# Fitting a helical minibinder to a putative head-tail joining protein

The target is a putative head-tail joining protein, or possibly one domain of it. The site is mostly helical, mixing hydrophobic and polar side chains, with some loop residues as well.

Target sequence: MIVSLEEIKEYLRLEADYKEDDNLLLSLLKAAEEDLENRTGKVFNETNKSELVSLYVKMYVAEQYEKRGATESNSEKVRFVLESIISQISICSRY

The starting minibinder, 66 residues long: PPTDEEKLRMMEEGGEDTLRDAYAALLRLFRRAEGSDPRRAAALRELMDFLVDIYEERAAQRRARQ

Predicted complex (target, then binder):
Amino acid sequence: MIVSLEEIKEYLRLEADYKEDDNLLLSLLKAAEEDLENRTGKVFNETNKSELVSLYVKMYVAEQYEKRGATESNSEKVRFVLESIISQISICSRY
Amino acid sequence: PPTDEEKLRMMEEGGEDTLRDAYAALLRLFRRAEGSDPRRAAALRELMDFLVDIYEERAAQRRARQ
């Protein structure tokens, strides 16, 4: 697992004892990791992850979680940032 | 032009905590790269600028709904 449930809750400003969305957040974390692996063709774990990889997962989950609870906007610019991060990860030989 | 610290404060005061935290993460990466990997530093700065653009777009949308 690249980002823990506790880490994503801190990122989203959810209190540690707010457990109502834990199963949803775990599902979104899994979806984010699968998407990252599918797009990059690389397998990530705690020994080869980086802050950029973790940021990808956090931004992916935040986008999906906020869209679930609000209909404000789906910024195409957030999607562009996510795709740009994928490009940087894909050309980095470290992974 | 505003400093990185002023941009972080702007995002926090504007209620965009996830953008602020993403900006802070990219800033840490930028500072590690800026003396040793200029191409990576430039790419990271471009992403940071894009987060400011996202913030400004969201702020404008909030004003338009009032």

Every structure and outcome here comes from computation, and none has been measured at the bench. Each design is made from, and compared with, the incumbent, meaning the best design so far. Mutations always refer to the binder, which starts without a reliable predicted position on the target.

1. What does Arg28His do in the binder's second helix? The modelled interface stays about level. His28 forms a hydrogen bond to the target's Glu51, but the start offers no dependable contacts for comparison, and it remains the incumbent.

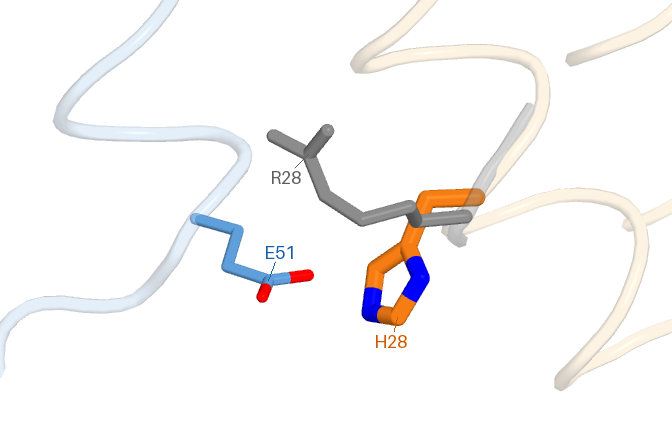
Arg28His beside target Glu51, with the old side chain in gray, the new one in orange and the target's residues in blue. Here and below, any dashes link polar atoms that lie close in one sampled model; the description keeps to bonds found in a majority of the models.

2. How does Leu47Ile fare in the third helix? The calculation favors it, and it becomes the incumbent. Where the binder previously had no settled placement, Ile47 now rests against the target's Ser84 and Ile85. The two side chains are equally large, but isoleucine branches nearer the backbone, so the gain probably reflects shape.

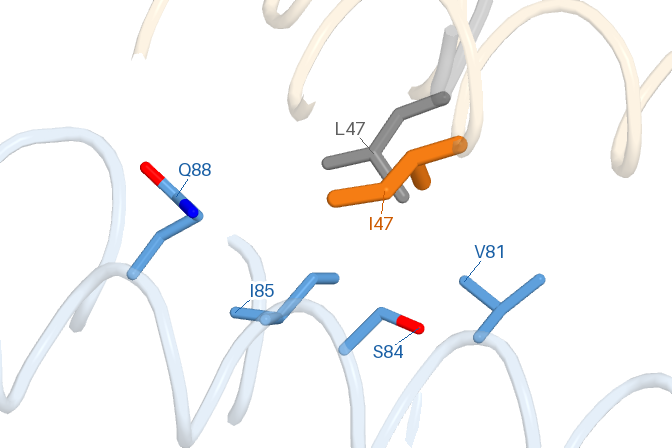
Leu47Ile with target Val81, Ser84, Ile85 and Gln88.

3. What happens with Arg40Tyr/Glu46Gln, both in the third helix? The modelled interface improves, and both mutations carry forward. Arg40 hydrogen-bonds to the target's Gln88, including its backbone, whereas Tyr40 lies against Gln88 and the hydrophobic Leu52. Binder position 46 gives up a glancing contact with target Phe80. Because the mutations arrive together, neither can claim the gain.

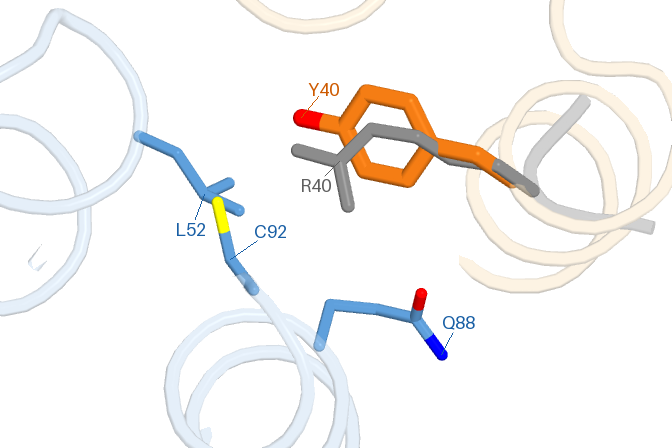
Arg40Tyr with target Leu52, Gln88 and Cys92.

4. What comes of Arg65Thr, near the binder's C-terminus? The calculation is indifferent, so the incumbent stays. Arg65 only grazes the target's Thr71, and threonine makes no lasting contact, which suggests that this position contributes little.

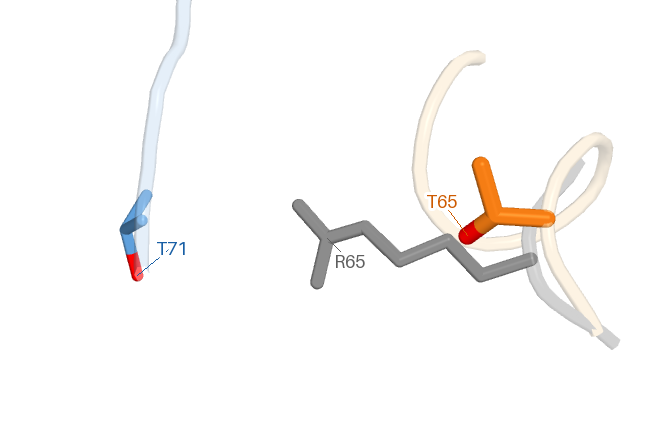
Arg65Thr near target Thr71.

5. How does the second helix respond to Ala22Val? The modelled interface deteriorates sharply. Ala22 sits against the target's Met59, and with valine the binder can no longer be placed reliably. The likely reason is a gap that fits a methyl group but has no room for a branched side chain.

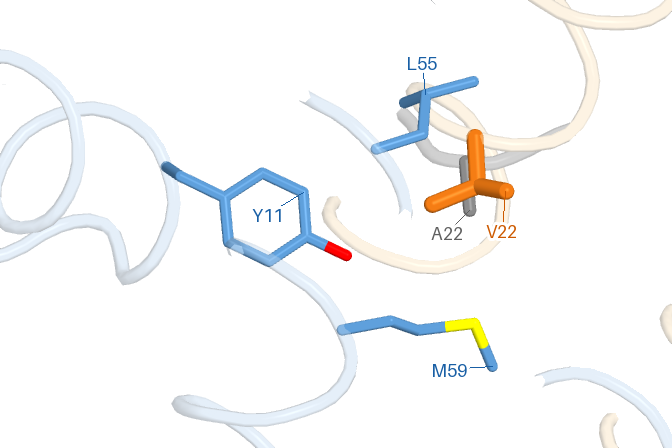
Ala22Val with target Tyr11, Leu55 and Met59.

6. What about Leu51Arg, midway along the third helix? It is strongly disfavored by the calculation. Leu51 makes a hydrophobic contact with the target's Val81, while the arginine variant finds no convincing arrangement. Burying a long, charged side chain against this nonpolar surface is presumably too costly.

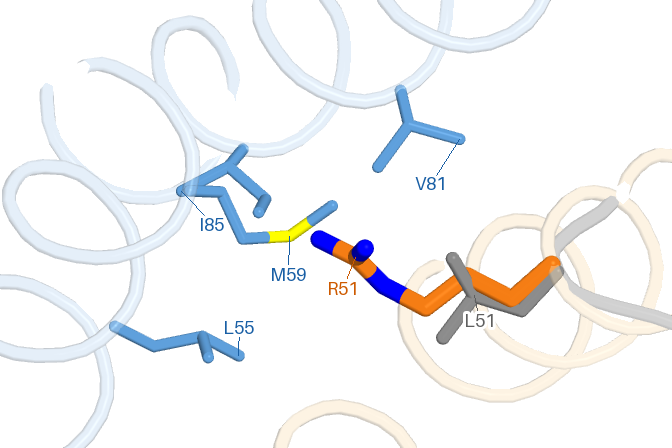
Leu51Arg, with the variant laid onto the earlier design's pose, among target Leu55, Met59, Val81 and Ile85.

7. Where does Tyr40Ala/Ile54Trp, in the third helix, lead? The modelled interface deteriorates. Ala40 loses the tyrosine's contacts with target Leu52 and Gln88. Ile54 lies against target Lys77 and Val78, whereas Trp54 keeps Val78, reaches Met59 and hydrogen-bonds to Tyr11. The binder also shifts: its Gly15 backbone and Glu16 engage target Arg13 in place of Asp17, and its Thr18 trades a backbone hydrogen bond to target Tyr11 for contact with Leu55. Either the missing tyrosine or the tryptophan's bulk could be responsible.

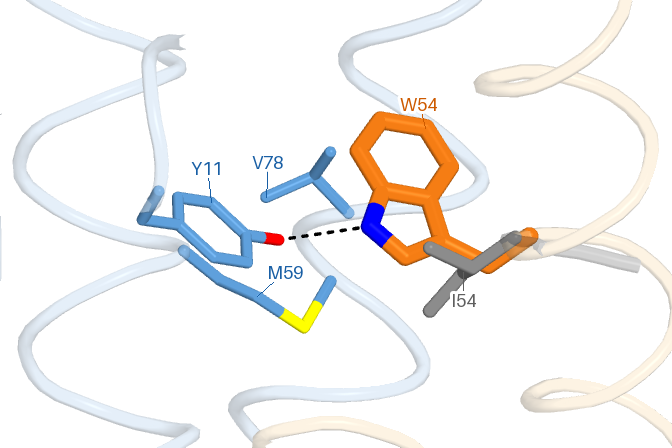
Ile54Trp, with the old binder laid onto the new pose, beside target Tyr11, Met59 and Val78.

8. How does Arg28Gln compare, back in the second helix? It comes out about even and is not kept. The arginine's salt bridge with target Glu51 dwindles to a light touch from neutral glutamine. That charge pair appears dispensable.

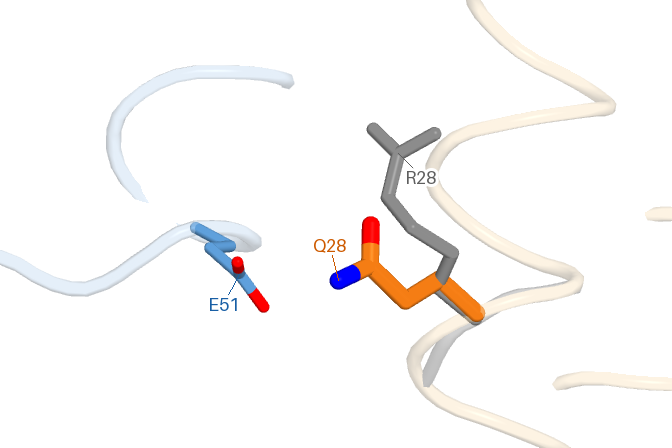
Arg28Gln beside target Glu51.

9. What is the effect of Ile47Tyr? The calculation disfavors it heavily. Tyr47 keeps the contacts with target Ser84 and Ile85 and adds a hydrogen bond to the Ser84 backbone. However, binder Ala43 parts from target Gln88, and binder Leu51 from target Val81. The large ring seems to prop the helices apart, costing more than its hydrogen bond returns.

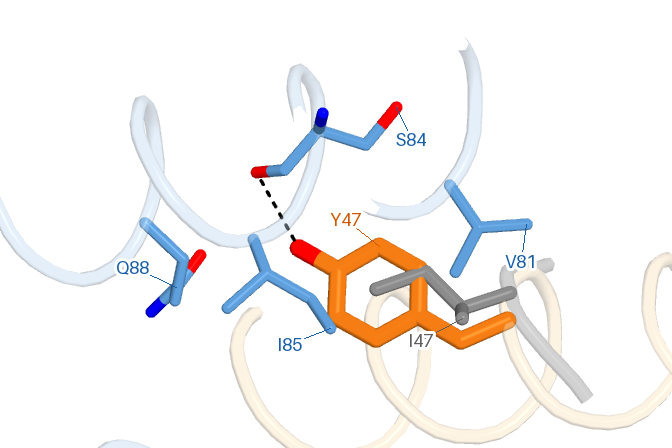
Ile47Tyr with target Val81, Ser84, Ile85 and Gln88.

10. What does Gln61Glu do, late in the third helix? The modelled interface holds steady, and the incumbent stands. Gln61 hydrogen-bonds to the target's Ser73, which glutamate merely brushes, so this peripheral bond probably carries little weight.

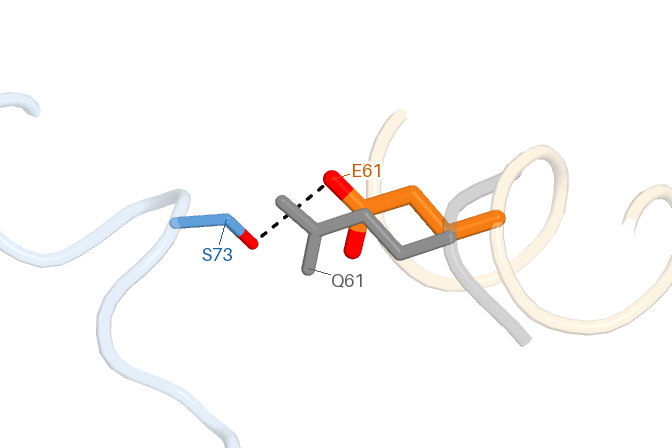
Gln61Glu beside target Ser73.

11. How does Ile47Glu/Arg65Lys turn out? The modelled interface deteriorates severely. The binder has no trustworthy placement once Ile47 is gone from beside target Ser84 and Ile85. Since binder position 65 hardly meets the target and tolerates threonine, the likelier cause is the carboxylate at 47, which would have to shed water to sit there.

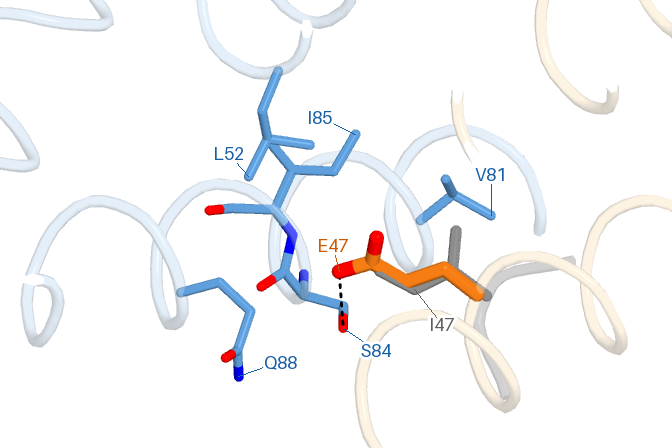
Ile47Glu with target Leu52, Val81, Ser84, Ile85 and Gln88.

12. And Ile47Ala/Arg65Lys? This design is also strongly disfavored, again with no reliable placement. Alanine adds no charge but is probably too small to fill the isoleucine's space against target Ser84 and Ile85. Arg65Lys is not tested alone, but the series suggests that position 47 needs a hydrophobic group of a particular size and shape.

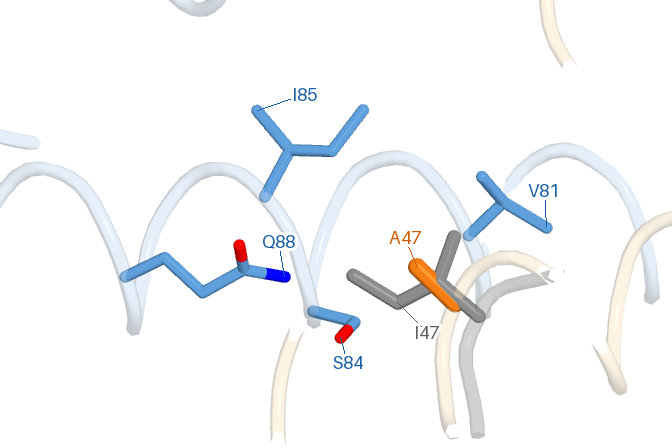
Ile47Ala with target Val81, Ser84, Ile85 and Gln88.

13. What follows from Ala25Thr/Leu51Val, in the second and third helices? The modelled interface improves, giving a new incumbent. Thr25 meets the target's Leu55, as alanine does. The shorter Val51 only skims target Val81, and binder Phe50 loses its contact with target Lys77. These contacts do not explain the gain or reveal which mutation supplies it.

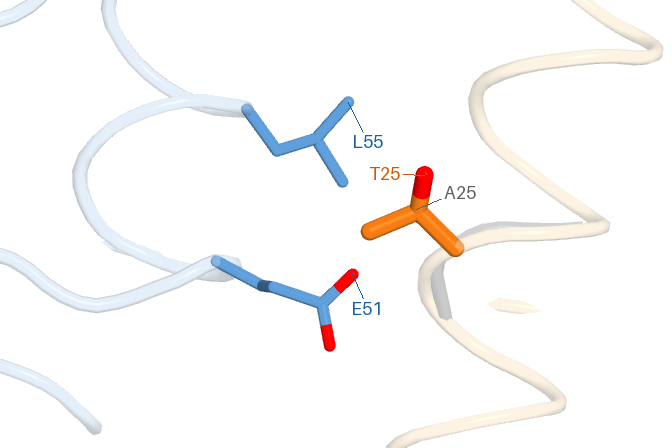
Ala25Thr with target Glu51 and Leu55.

14. How does the third helix take Asp53Ala/Glu57Tyr? The calculation disfavors the pair. Ala53 drops a faint contact with target Lys77, while Tyr57 keeps the glutamate's contacts with target Asn74 and Lys77 and adds a hydrogen bond to Ser73. Removing two negative charges near a lysine may outweigh that new bond.

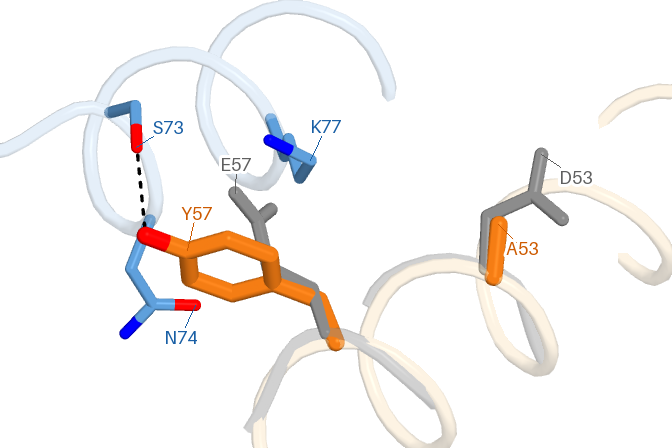
Asp53Ala/Glu57Tyr with target Ser73, Asn74 and Lys77.

15. What does Phe50Gly do in the middle of the same helix? It is favored by the calculation and takes over as incumbent. Phe50 presses against target Phe80 and Val81, which glycine scarcely reaches. Elsewhere, binder Ile54 gains contact with target Val81, binder Glu57 hydrogen-bonds to target Ser75, and binder Arg58 forms a salt bridge with target Glu66. Glycine usually destabilizes a helix, but removing the ring may let this one settle closer to the target.

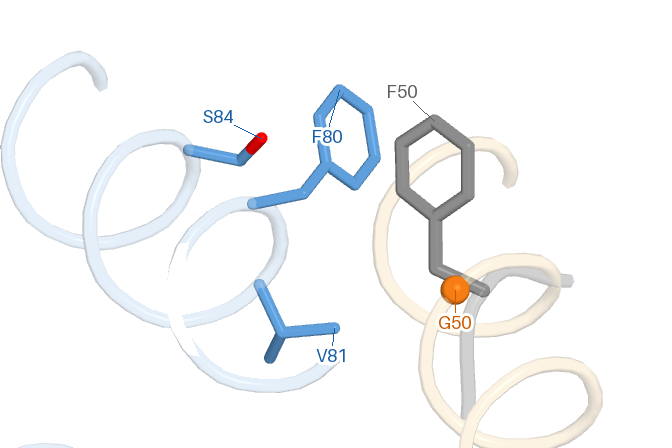
Phe50Gly with target Phe80, Val81 and Ser84.

16. What happens when Tyr40Arg restores the starting residue? The modelled interface is essentially unchanged, so tyrosine stays. Contact with target Leu52 and Gln88 gives way to a hydrogen bond with Gln88. Either seems to serve in this background, which cautions against crediting tyrosine alone for design 3.

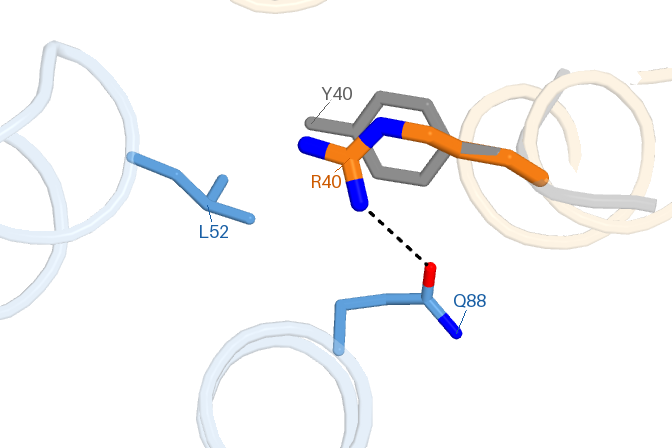
Tyr40Arg with target Leu52 and Gln88.

17. How does Val51Ile/Glu57Tyr fare? The modelled interface deteriorates. Val51 now sits against the target's Val81, and isoleucine does the same. Tyr57 lies along target Asn74 and Lys77 but lacks the glutamate's charge and its hydrogen bond to Ser75. That loss is a plausible cause, although the extra bulk at 51 may contribute.

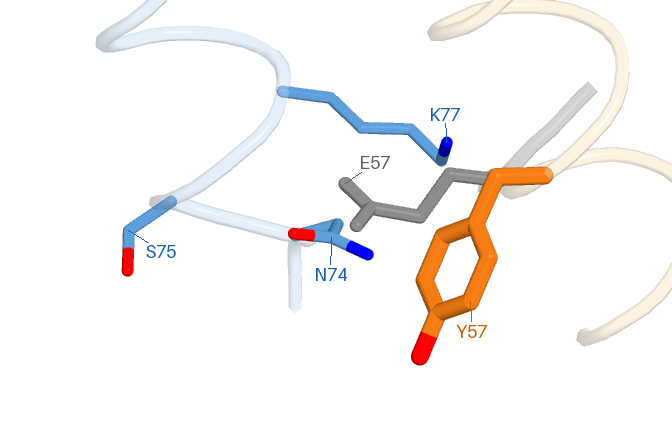
Glu57Tyr with target Asn74, Ser75 and Lys77.

18. What is the result of Ala43Asn/Glu57Tyr, both in the third helix? The calculation disfavors it by a wide margin. Asn43 replaces alanine's packing against target Gln88 with a hydrogen bond, while Tyr57 keeps target Lys77 and again loses Ser75. The steeper drop hints that asparagine fits poorly at 43, though neither mutation is isolated.

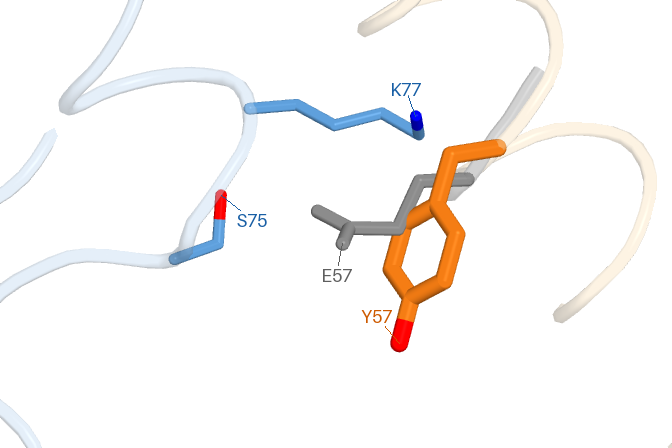
Glu57Tyr with target Ser75 and Lys77.

The best overall is design 15, which carries Ala25Thr/Arg40Tyr/Glu46Gln/Leu47Ile/Phe50Gly/Leu51Val. The calculation favors it far above the start, and its interface is predicted with confidence.

Its sequence: PPTDEEKLRMMEEGGEDTLRDAYATLLRLFRRAEGSDPRYAAALRQIMDGVVDIYEERAAQRRARQ

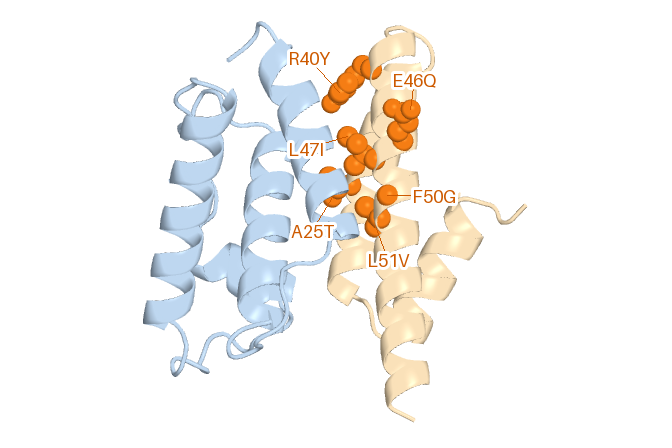
The whole final complex, with the target in pale blue, the binder in pale orange and the side chains that differ from the start as orange spheres.

What does this target want from a binder? The predictions favor two helices that bring compact, mostly hydrophobic side chains to the center of the site. The clearest preferences are isoleucine at 47, against target Ser84 and Ile85, and alanine at 22, against target Met59. Binder Val51 and Ile54 cover target Val81, Thr25 and Leu26 cover target Leu55, and Ala43 meets target Gln88. At 50, glycine is favored over phenylalanine, apparently because it makes room for other contacts.

Around this core, the modelled binder complements the target's charges. Its Asp17 and Asp21 pair with target Arg13, its Arg28 and Arg32 with target Glu51, and its Arg58 with target Glu63 and Glu66, although of these only Arg28 is varied. Glutamate at 57, beside target Ser75 and Lys77, looks worth keeping: every design with tyrosine there is disfavored, albeit always alongside another mutation. Binder positions 28, 61 and 65 tolerate the polar replacements tried, and 40 accepts tyrosine or arginine.

The predictions argue against charge at 47 or 51, extra bulk at 22 or 47, shrinking 47 to alanine and, less certainly, tryptophan at 54 or asparagine at 43. Several disfavored designs gain a hydrogen bond, so on this surface a close fit between helices appears to count for more than any single added polar contact.